# Side-chain swaps in a nanobody against a stress responsive A/B barrel protein

The target was a Bacteroidota protein containing a stress responsive A/B barrel domain.

Target sequence, possibly a single domain of the protein: MIKHIVFFRLLPGLREAGAADLLEEVSYQLGLLPALVPGILNFEICRNIAVDPKAADIVLVSEFTDTDALKAYQIHPAHLAFVEWNRNKCPKMAVADYEF

Starting nanobody, numbered sequentially along the chain: EVQLLESGGGEVQPGGSLRLSCAASGFTFSRSALSWYRQAPGKQREWVSVILPDGGANYAESVKGRFTISRDNAKNTLYLQMSSLRAEDTAVYYCAKFDVDKIRGRMYWGQGTLVTVKP

A model of the two together, with the target as the first chain:
Amino acid sequence: MIKHIVFFRLLPGLREAGAADLLEEVSYQLGLLPALVPGILNFEICRNIAVDPKAADIVLVSEFTDTDALKAYQIHPAHLAFVEWNRNKCPKMAVADYEF
Amino acid sequence: EVQLLESGGGEVQPGGSLRLSCAASGFTFSRSALSWYRQAPGKQREWVSVILPDGGANYAESVKGRFTISRDNAKNTLYLQMSSLRAEDTAVYYCAKFDVDKIRGRMYWGQGTLVTVKP
Repeated sequence: MIKHIVFFRLLPGLREAGAADLLEEVSYQLGLLPALVPGILNFEICRNIAVDPKAADIVLVSEFTDTDALKAYQIHPAHLAFVEWNRNKCPKMAVADYEF
Repeated sequence: EVQLLESGGGEVQPGGSLRLSCAASGFTFSRSALSWYRQAPGKQREWVSVILPDGGANYAESVKGRFTISRDNAKNTLYLQMSSLRAEDTAVYYCAKFDVDKIRGRMYWGQGTLVTVKP
């Protein structure tokens, strides 16, 4: 199985008043994917609690059967739509994929 | 709290049919997407099907044309009608729901119901 971990961080200009509401909206939109994209075996969205200038804001931990299933998820129209909607809000900061 | 309870599993001959049910509580059922997963002995869990609040459904390629997912919002119950069953459909079947609150999203799982298709 593949663990797919993504760290998301708000763009610098968006970390003011209203940031919490925006993070809730991003989490909600990301959370639509398990119903729209086949083959997601597990999906967990967490708010990062670290206090660090390099800390992400949202962490996604997800699971897939293999690299082909992960690729199918990444190119799925629903995932692409989320990425486009999110690109000027809370884009991915880092990605980790590993076998387990 | 979210609760999901599967039932309707059992033994069946190849080519036979079964209907699985999932009784749900602890959330607004009519506004939720719900899924079936399965895990065969010694294998990884796999996605089977999903049904959206509006009734839109999608299926894994291995079950298309043989399985039908449905929902009864009045009874808070998810169904999986399985037909033309094959030995490879032998598995524990789970219903599942993804839920997100303000801070956290996660999968919720039932305890599963066993389907055995005789060789």

All structures and shifts in binding described here came from computation, not from experiment.

Trial 1. The swap F98Y, in the binder's CDR3 loop, was predicted to be strongly deleterious. F98 had rested against target residues G31, P34, F43 and I45, and with tyrosine there the nanobody could not be placed reliably on the target. Tyrosine adds only a hydroxyl, so this nonpolar patch probably lacked either the room or a hydrogen-bond partner for it.

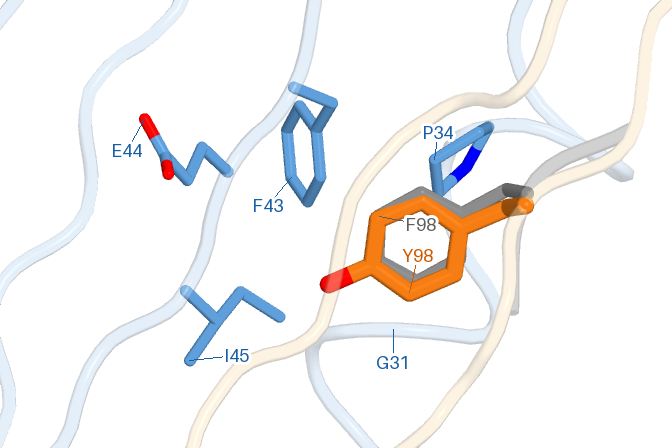
F98Y beside target G31, P34, F43, E44 and I45, with the old side chain in gray, the new one in orange and target residues in blue. The close-ups each come from a single predicted structure, whose polar contacts are dashed; the text follows the consensus of the predictions, so the two can differ.

Trial 2. With N58W in CDR2, the design ranked far lower than the start. The asparagine had only grazed target P38, and the variant had no dependable binding mode. A large indole ring may have been too much for this spot.

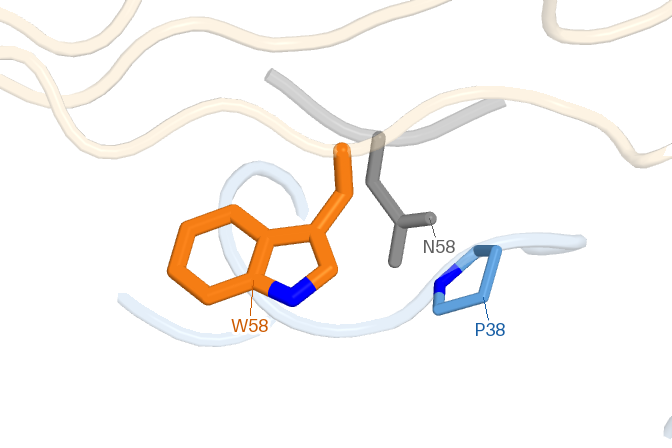
N58W next to target P38.

Trial 3. Together, L52A, V100A and G105E were predicted to make binding much weaker. In the start, L52 lay against target A35 and L36, V100 against target S27 and Y28, and G105 shared a backbone hydrogen bond with target I45. No convincing complex emerged. Trimming two nonpolar side chains and replacing a glycine could each have hurt, but their effects could not be separated.

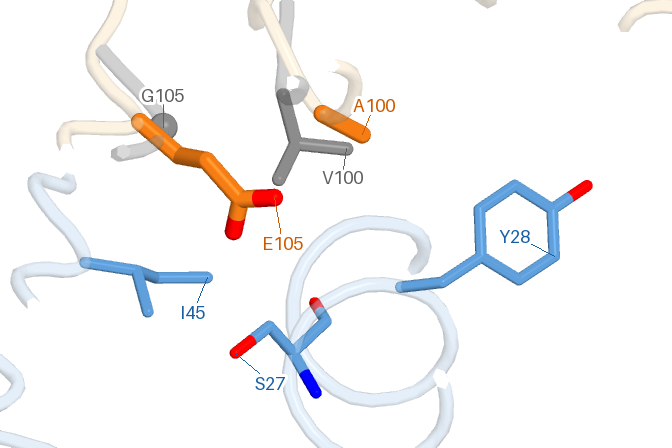
G105E and V100A with target S27, Y28 and I45.

Trial 4. N58Y ranked far below the start, which remained the best design so far. As with tryptophan, a light touch on target P38 gave way to an uncertain placement of the whole nanobody. The two results suggested that binder position 58 had little tolerance for large aromatic rings, however sparse its contacts.

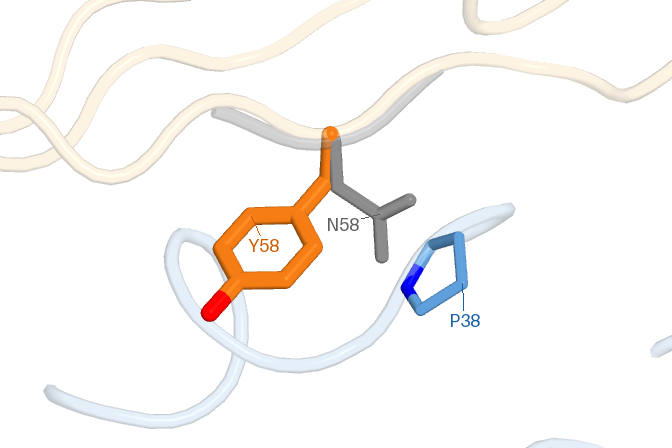
N58Y near target P38, with the variant overlaid on the earlier design's pose.

Trial 5. The CDR3 variant R104S was predicted to bind much more tightly and became the best design so far. Arginine had formed a salt bridge with target E44, whereas serine only brushed target I45, C46 and R47. Next door, however, binder I103 gained packing against target L23 and E24 and a backbone hydrogen bond to target S27. Binder W47 lost contact with target G39, and binder V100 with target S27 and Y28. The smaller residue probably let the loop seat I103 better, which seems to have outweighed those losses and the salt bridge.

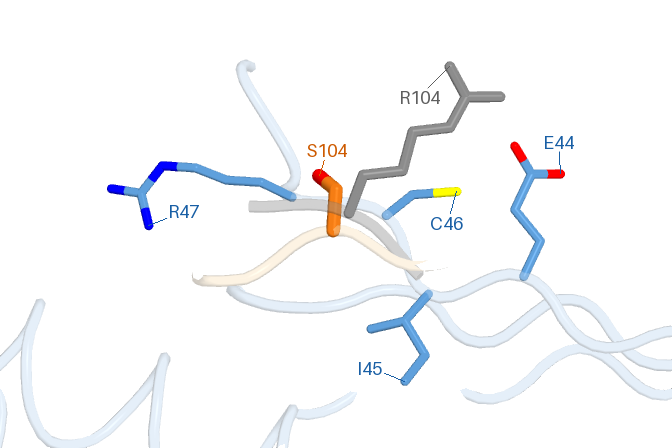
R104S alongside target E44, I45, C46 and R47.

Trial 6. Adding G105Y to the R104S design sent it far down the ranking. Glycine had bonded backbone to backbone with I45 on a target strand, and the tyrosine variant found no well-defined fit. Such pairing draws two chains close, which likely left little space for a large side chain.

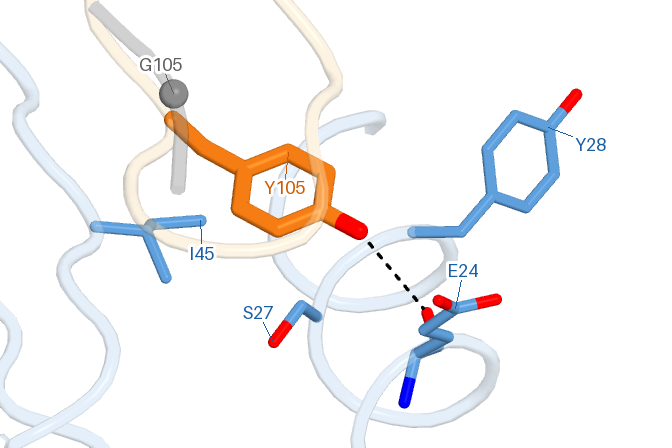
G105Y with target E24, S27, Y28 and I45.

Trial 7. K102G was predicted to be neutral and was not kept. The lysine had leaned on target E24, while glycine scarcely reached E24 or S27. Binder V100 regained contact with target S27, and binder L52 lost its contact with target L36. Either the lysine contributed little or these small shifts cancelled out.

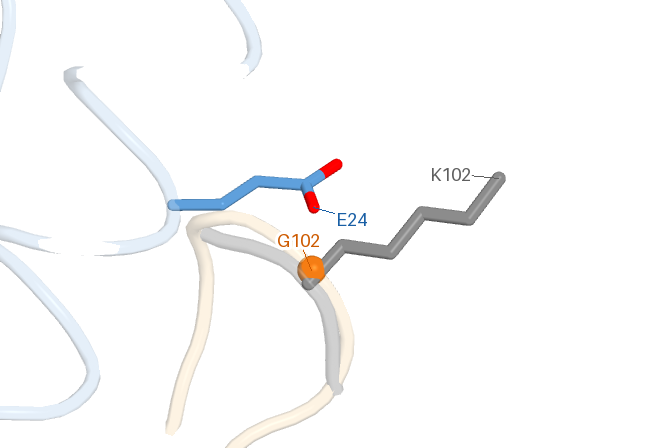
K102G beside target E24.

Trial 8. The CDR2 swap A57T left the ranking essentially unchanged, and the R104S design stayed in place. Neither alanine nor threonine made lasting contact with the target, consistent with a position outside the interface.

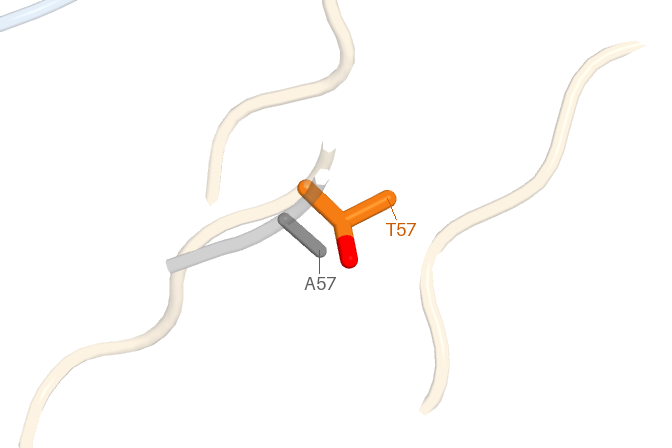
A57T, with no target residue near enough to be drawn.

Trial 9. For F98G, the prediction was much weaker binding. Glycine removed the ring that had covered target G31, P34, F43 and I45, and no trustworthy complex remained. Taken with F98Y, this suggested that the patch needed to be filled, and with something nonpolar.

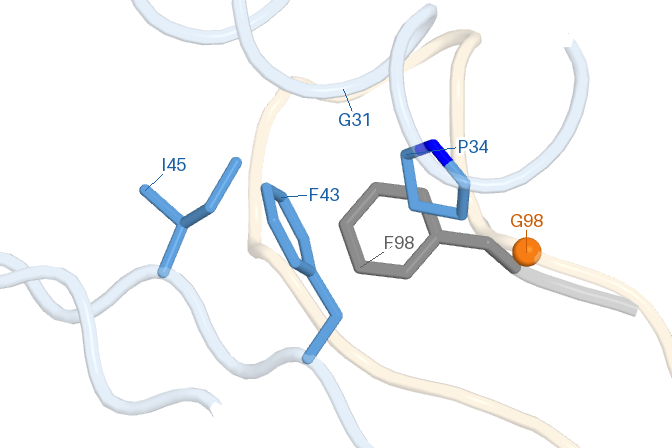
F98G superimposed on the earlier design's pose, with target G31, P34, F43 and I45.

Trial 10. The combination of F98M, K102R and S104R ranked far lower than the best design so far. Methionine touched the same target residues as phenylalanine, R102 kept the contact with target E24 and added a backbone hydrogen bond to target R47, and R104 restored the salt bridge with target E44. Binder V100 also picked up target S27, but I103 lost everything it had gained in trial 5. That reversal made R104 a plausible cause, although the other swaps may have shared in the drop.

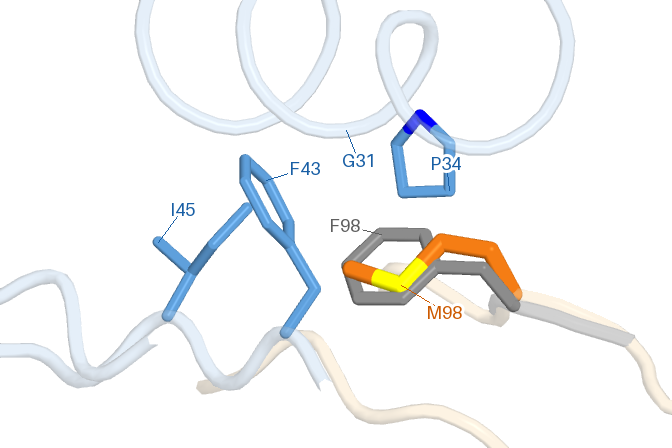
F98M against target G31, P34, F43 and I45.

Trial 11. A33S, A57T and K102G were jointly predicted to be beneficial, and all three were carried forward with R104S. In CDR1, serine skimmed target A35 just as alanine had, while T57 stayed clear of the target. G102 gave up the packing on target E24, and binder V100 recovered target S27. These contacts did not explain the gain. Two of the swaps had been neutral singly, but A33S was never tried alone, so the credit belonged to the set.

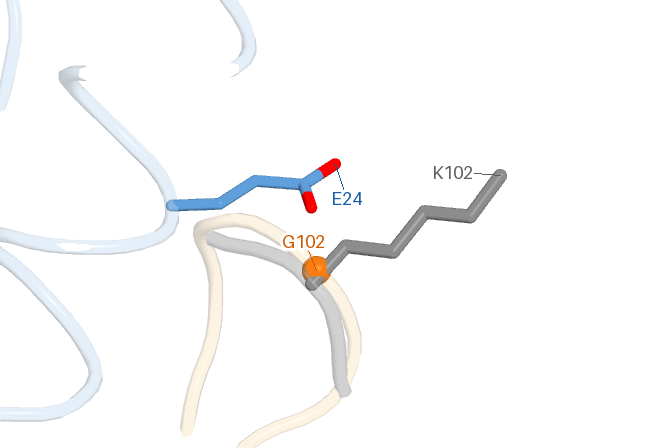
K102G, one of the three swaps, near target E24.

Trial 12. I103N was predicted to bind far more weakly than the new best design so far. Isoleucine had nestled among target L23, E24, R47 and I58, with its backbone hydrogen-bonded to target S27. Asparagine engaged only R47, through packing and hydrogen bonds. Those polar links apparently could not replace a nonpolar side chain lodged between the target's helix and strands.

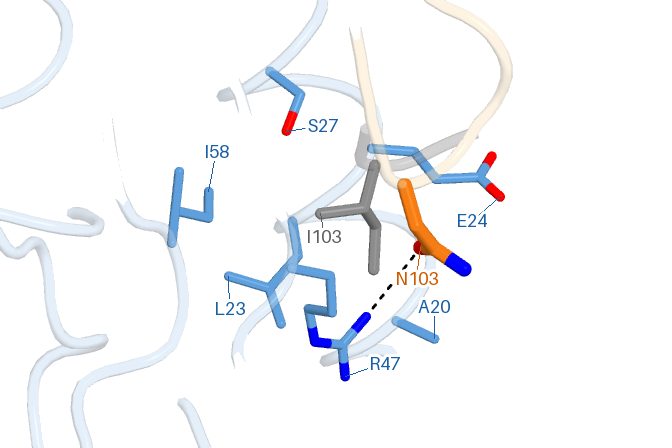
I103N among target A20, L23, E24, S27, R47 and I58.

Trial 13. A variant carrying V50A, L52V and G105D ranked much lower. V50 and L52 had both pressed on target A35, and G105 had paired with target I45, but afterwards the binding geometry was unresolved. Aspartate may have disturbed the backbone pairing, in line with the earlier swaps at 105, though the CDR2 changes could also have mattered.

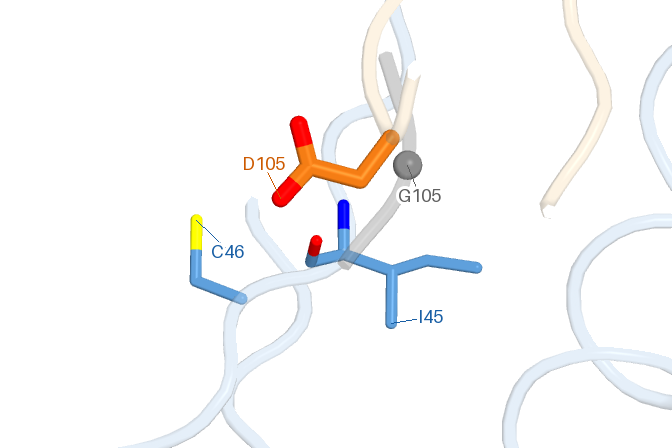
G105D next to target I45 and C46.

Trial 14. The swap I103H was predicted to be highly deleterious. Histidine still lay against target E24 and R47 and hydrogen-bonded to R47, but the contacts with target L23 and I58 and the backbone bond to S27 were gone. As with asparagine, a more polar residue seemed a poor match for the greasy part of this site.

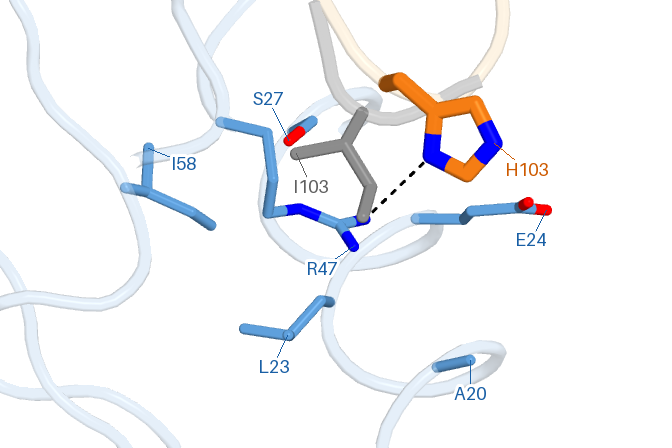
I103H surrounded by target A20, L23, E24, S27, R47 and I58.

Trial 15. On its own, L52V ranked lower, though less drastically than the triple swap of trial 13. Leucine had packed against target A35, which valine hardly reached. Both are nonpolar, so the loss probably came from valine's shorter reach toward the target helix.

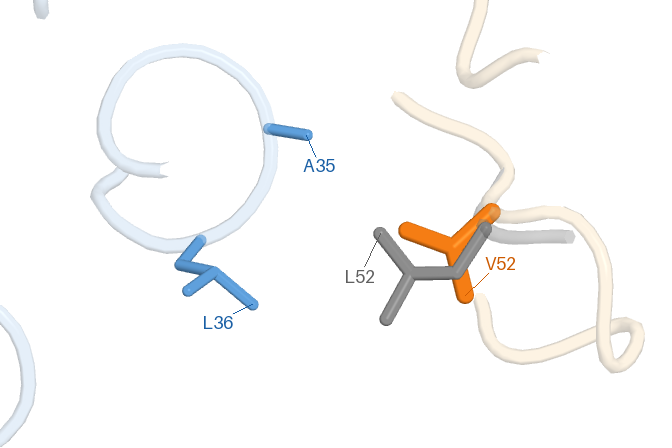
L52V facing target A35 and L36.

Trial 16. With F98M, G105Y and R106N, predicted binding was much weaker. Beforehand, F98 had covered the patch around target P34 and F43, G105 had paired with target I45, and R106 had lightly touched target F43 and E44. The variant gave no reliable arrangement to inspect. G105Y alone had caused a large drop and may have sufficed here, so little could be concluded about the other two.

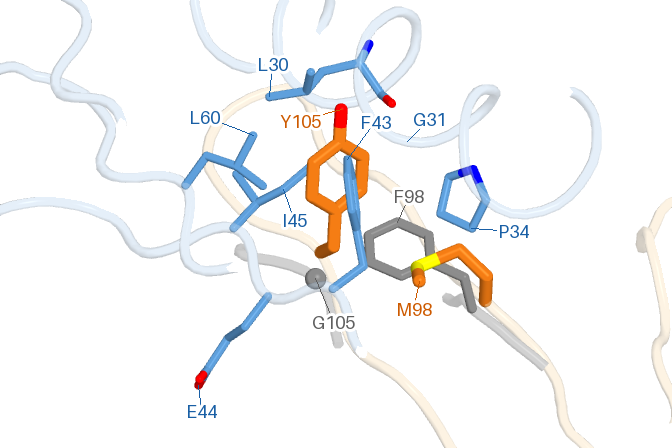
F98M and G105Y overlaid on the earlier design's pose, with target L30, G31, P34, F43, E44, I45 and L60.

Trial 17. V50G, in CDR2, was predicted to bind more tightly and was added to the best design so far. Glycine kept only a trace of valine's contact with target A35, but its neighbours shifted. Binder W47 gained a hydrogen bond to the backbone of target P34 and packing on target L36, while binder L52 traded target A35 for L32. Binder Y37 lost its packing on target L41. Removing the valine may have let this face of the nanobody settle more snugly onto the helix.

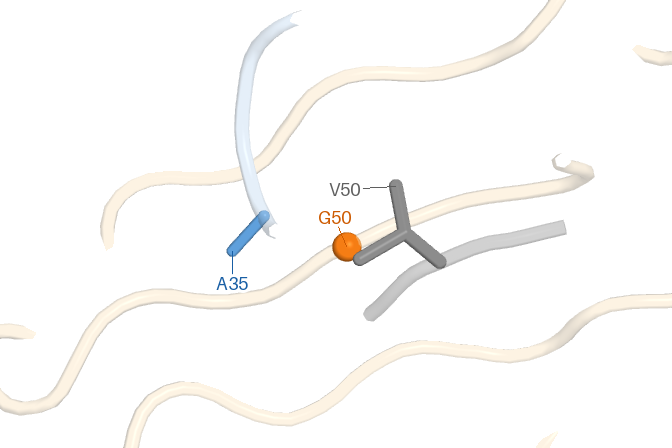
V50G beside target A35.

Trial 18. The CDR3 swap V100N ranked far lower and was not kept. Valine had sat against target S27 and Y28, whereas asparagine made just a hydrogen bond to the S27 backbone. The backbones of binder G102 and I103 gained hydrogen bonds to target R47, but I103 lost its hold on target L23, E24 and S27. The loop appeared to have slipped away from the helix, at a cost the new bonds did not repay.

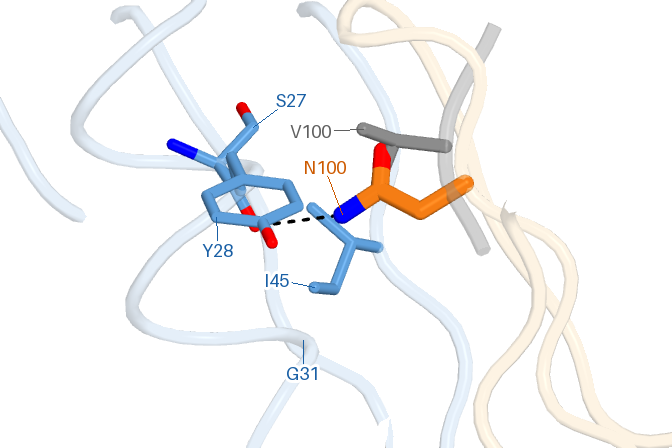
V100N with target S27, Y28, G31 and I45.

The best design overall came from trial 17 and carried A33S, V50G, A57T, K102G and R104S. It ranked far higher than the start, and its interface was predicted with confidence.

Final sequence: EVQLLESGGGEVQPGGSLRLSCAASGFTFSRSSLSWYRQAPGKQREWVSGILPDGGTNYAESVKGRFTISRDNAKNTLYLQMSSLRAEDTAVYYCAKFDVDGISGRMYWGQGTLVTVKP

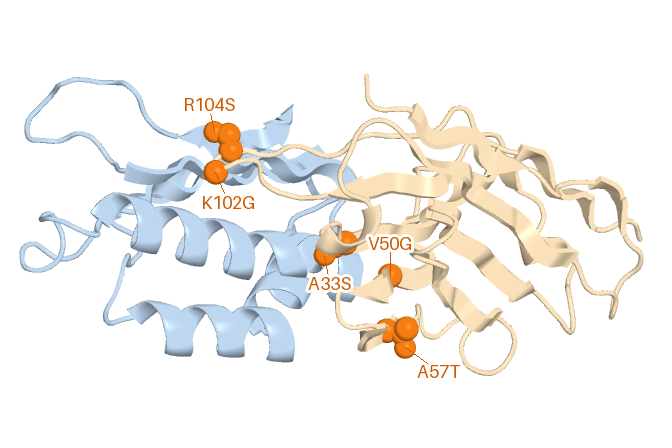
The whole final complex, with the target in pale blue, the binder in pale orange and side chains that differ from the start as orange spheres.

Against this target, the predictions favored a CDR3 that combined nonpolar packing with backbone pairing. Phenylalanine suited binder position 98, over target G31, P34, F43 and I45. Valine suited 100, against target S27 and Y28, and isoleucine suited 103, among target L23, E24, R47 and I58. Along the target strand, a small serine at 104 bonded to the backbone of R47, while binder G105 and M107 paired their backbones with target I45 and F43, and binder R106 lay against target E44.

Outside CDR3, they favored glycine over valine at binder position 50, a leucine at 52 long enough to reach target L32 and L36, and asparagine at 58, which finally bonded to the backbone of target L36. The framework residues Y37 and W47 hydrogen-bonded to the target backbone at I40 and P34, although neither was varied.

The predictions argued against tyrosine or glycine at 98, polar replacements at 100 and 103, large aromatics at 58 and a shorter side chain at 52. Every variant that replaced G105 also ranked far lower, though only tyrosine was tried alone. Above all, a salt bridge or extra hydrogen bonds were a poor predicted trade whenever binder position 103 lost its seat against the target helix.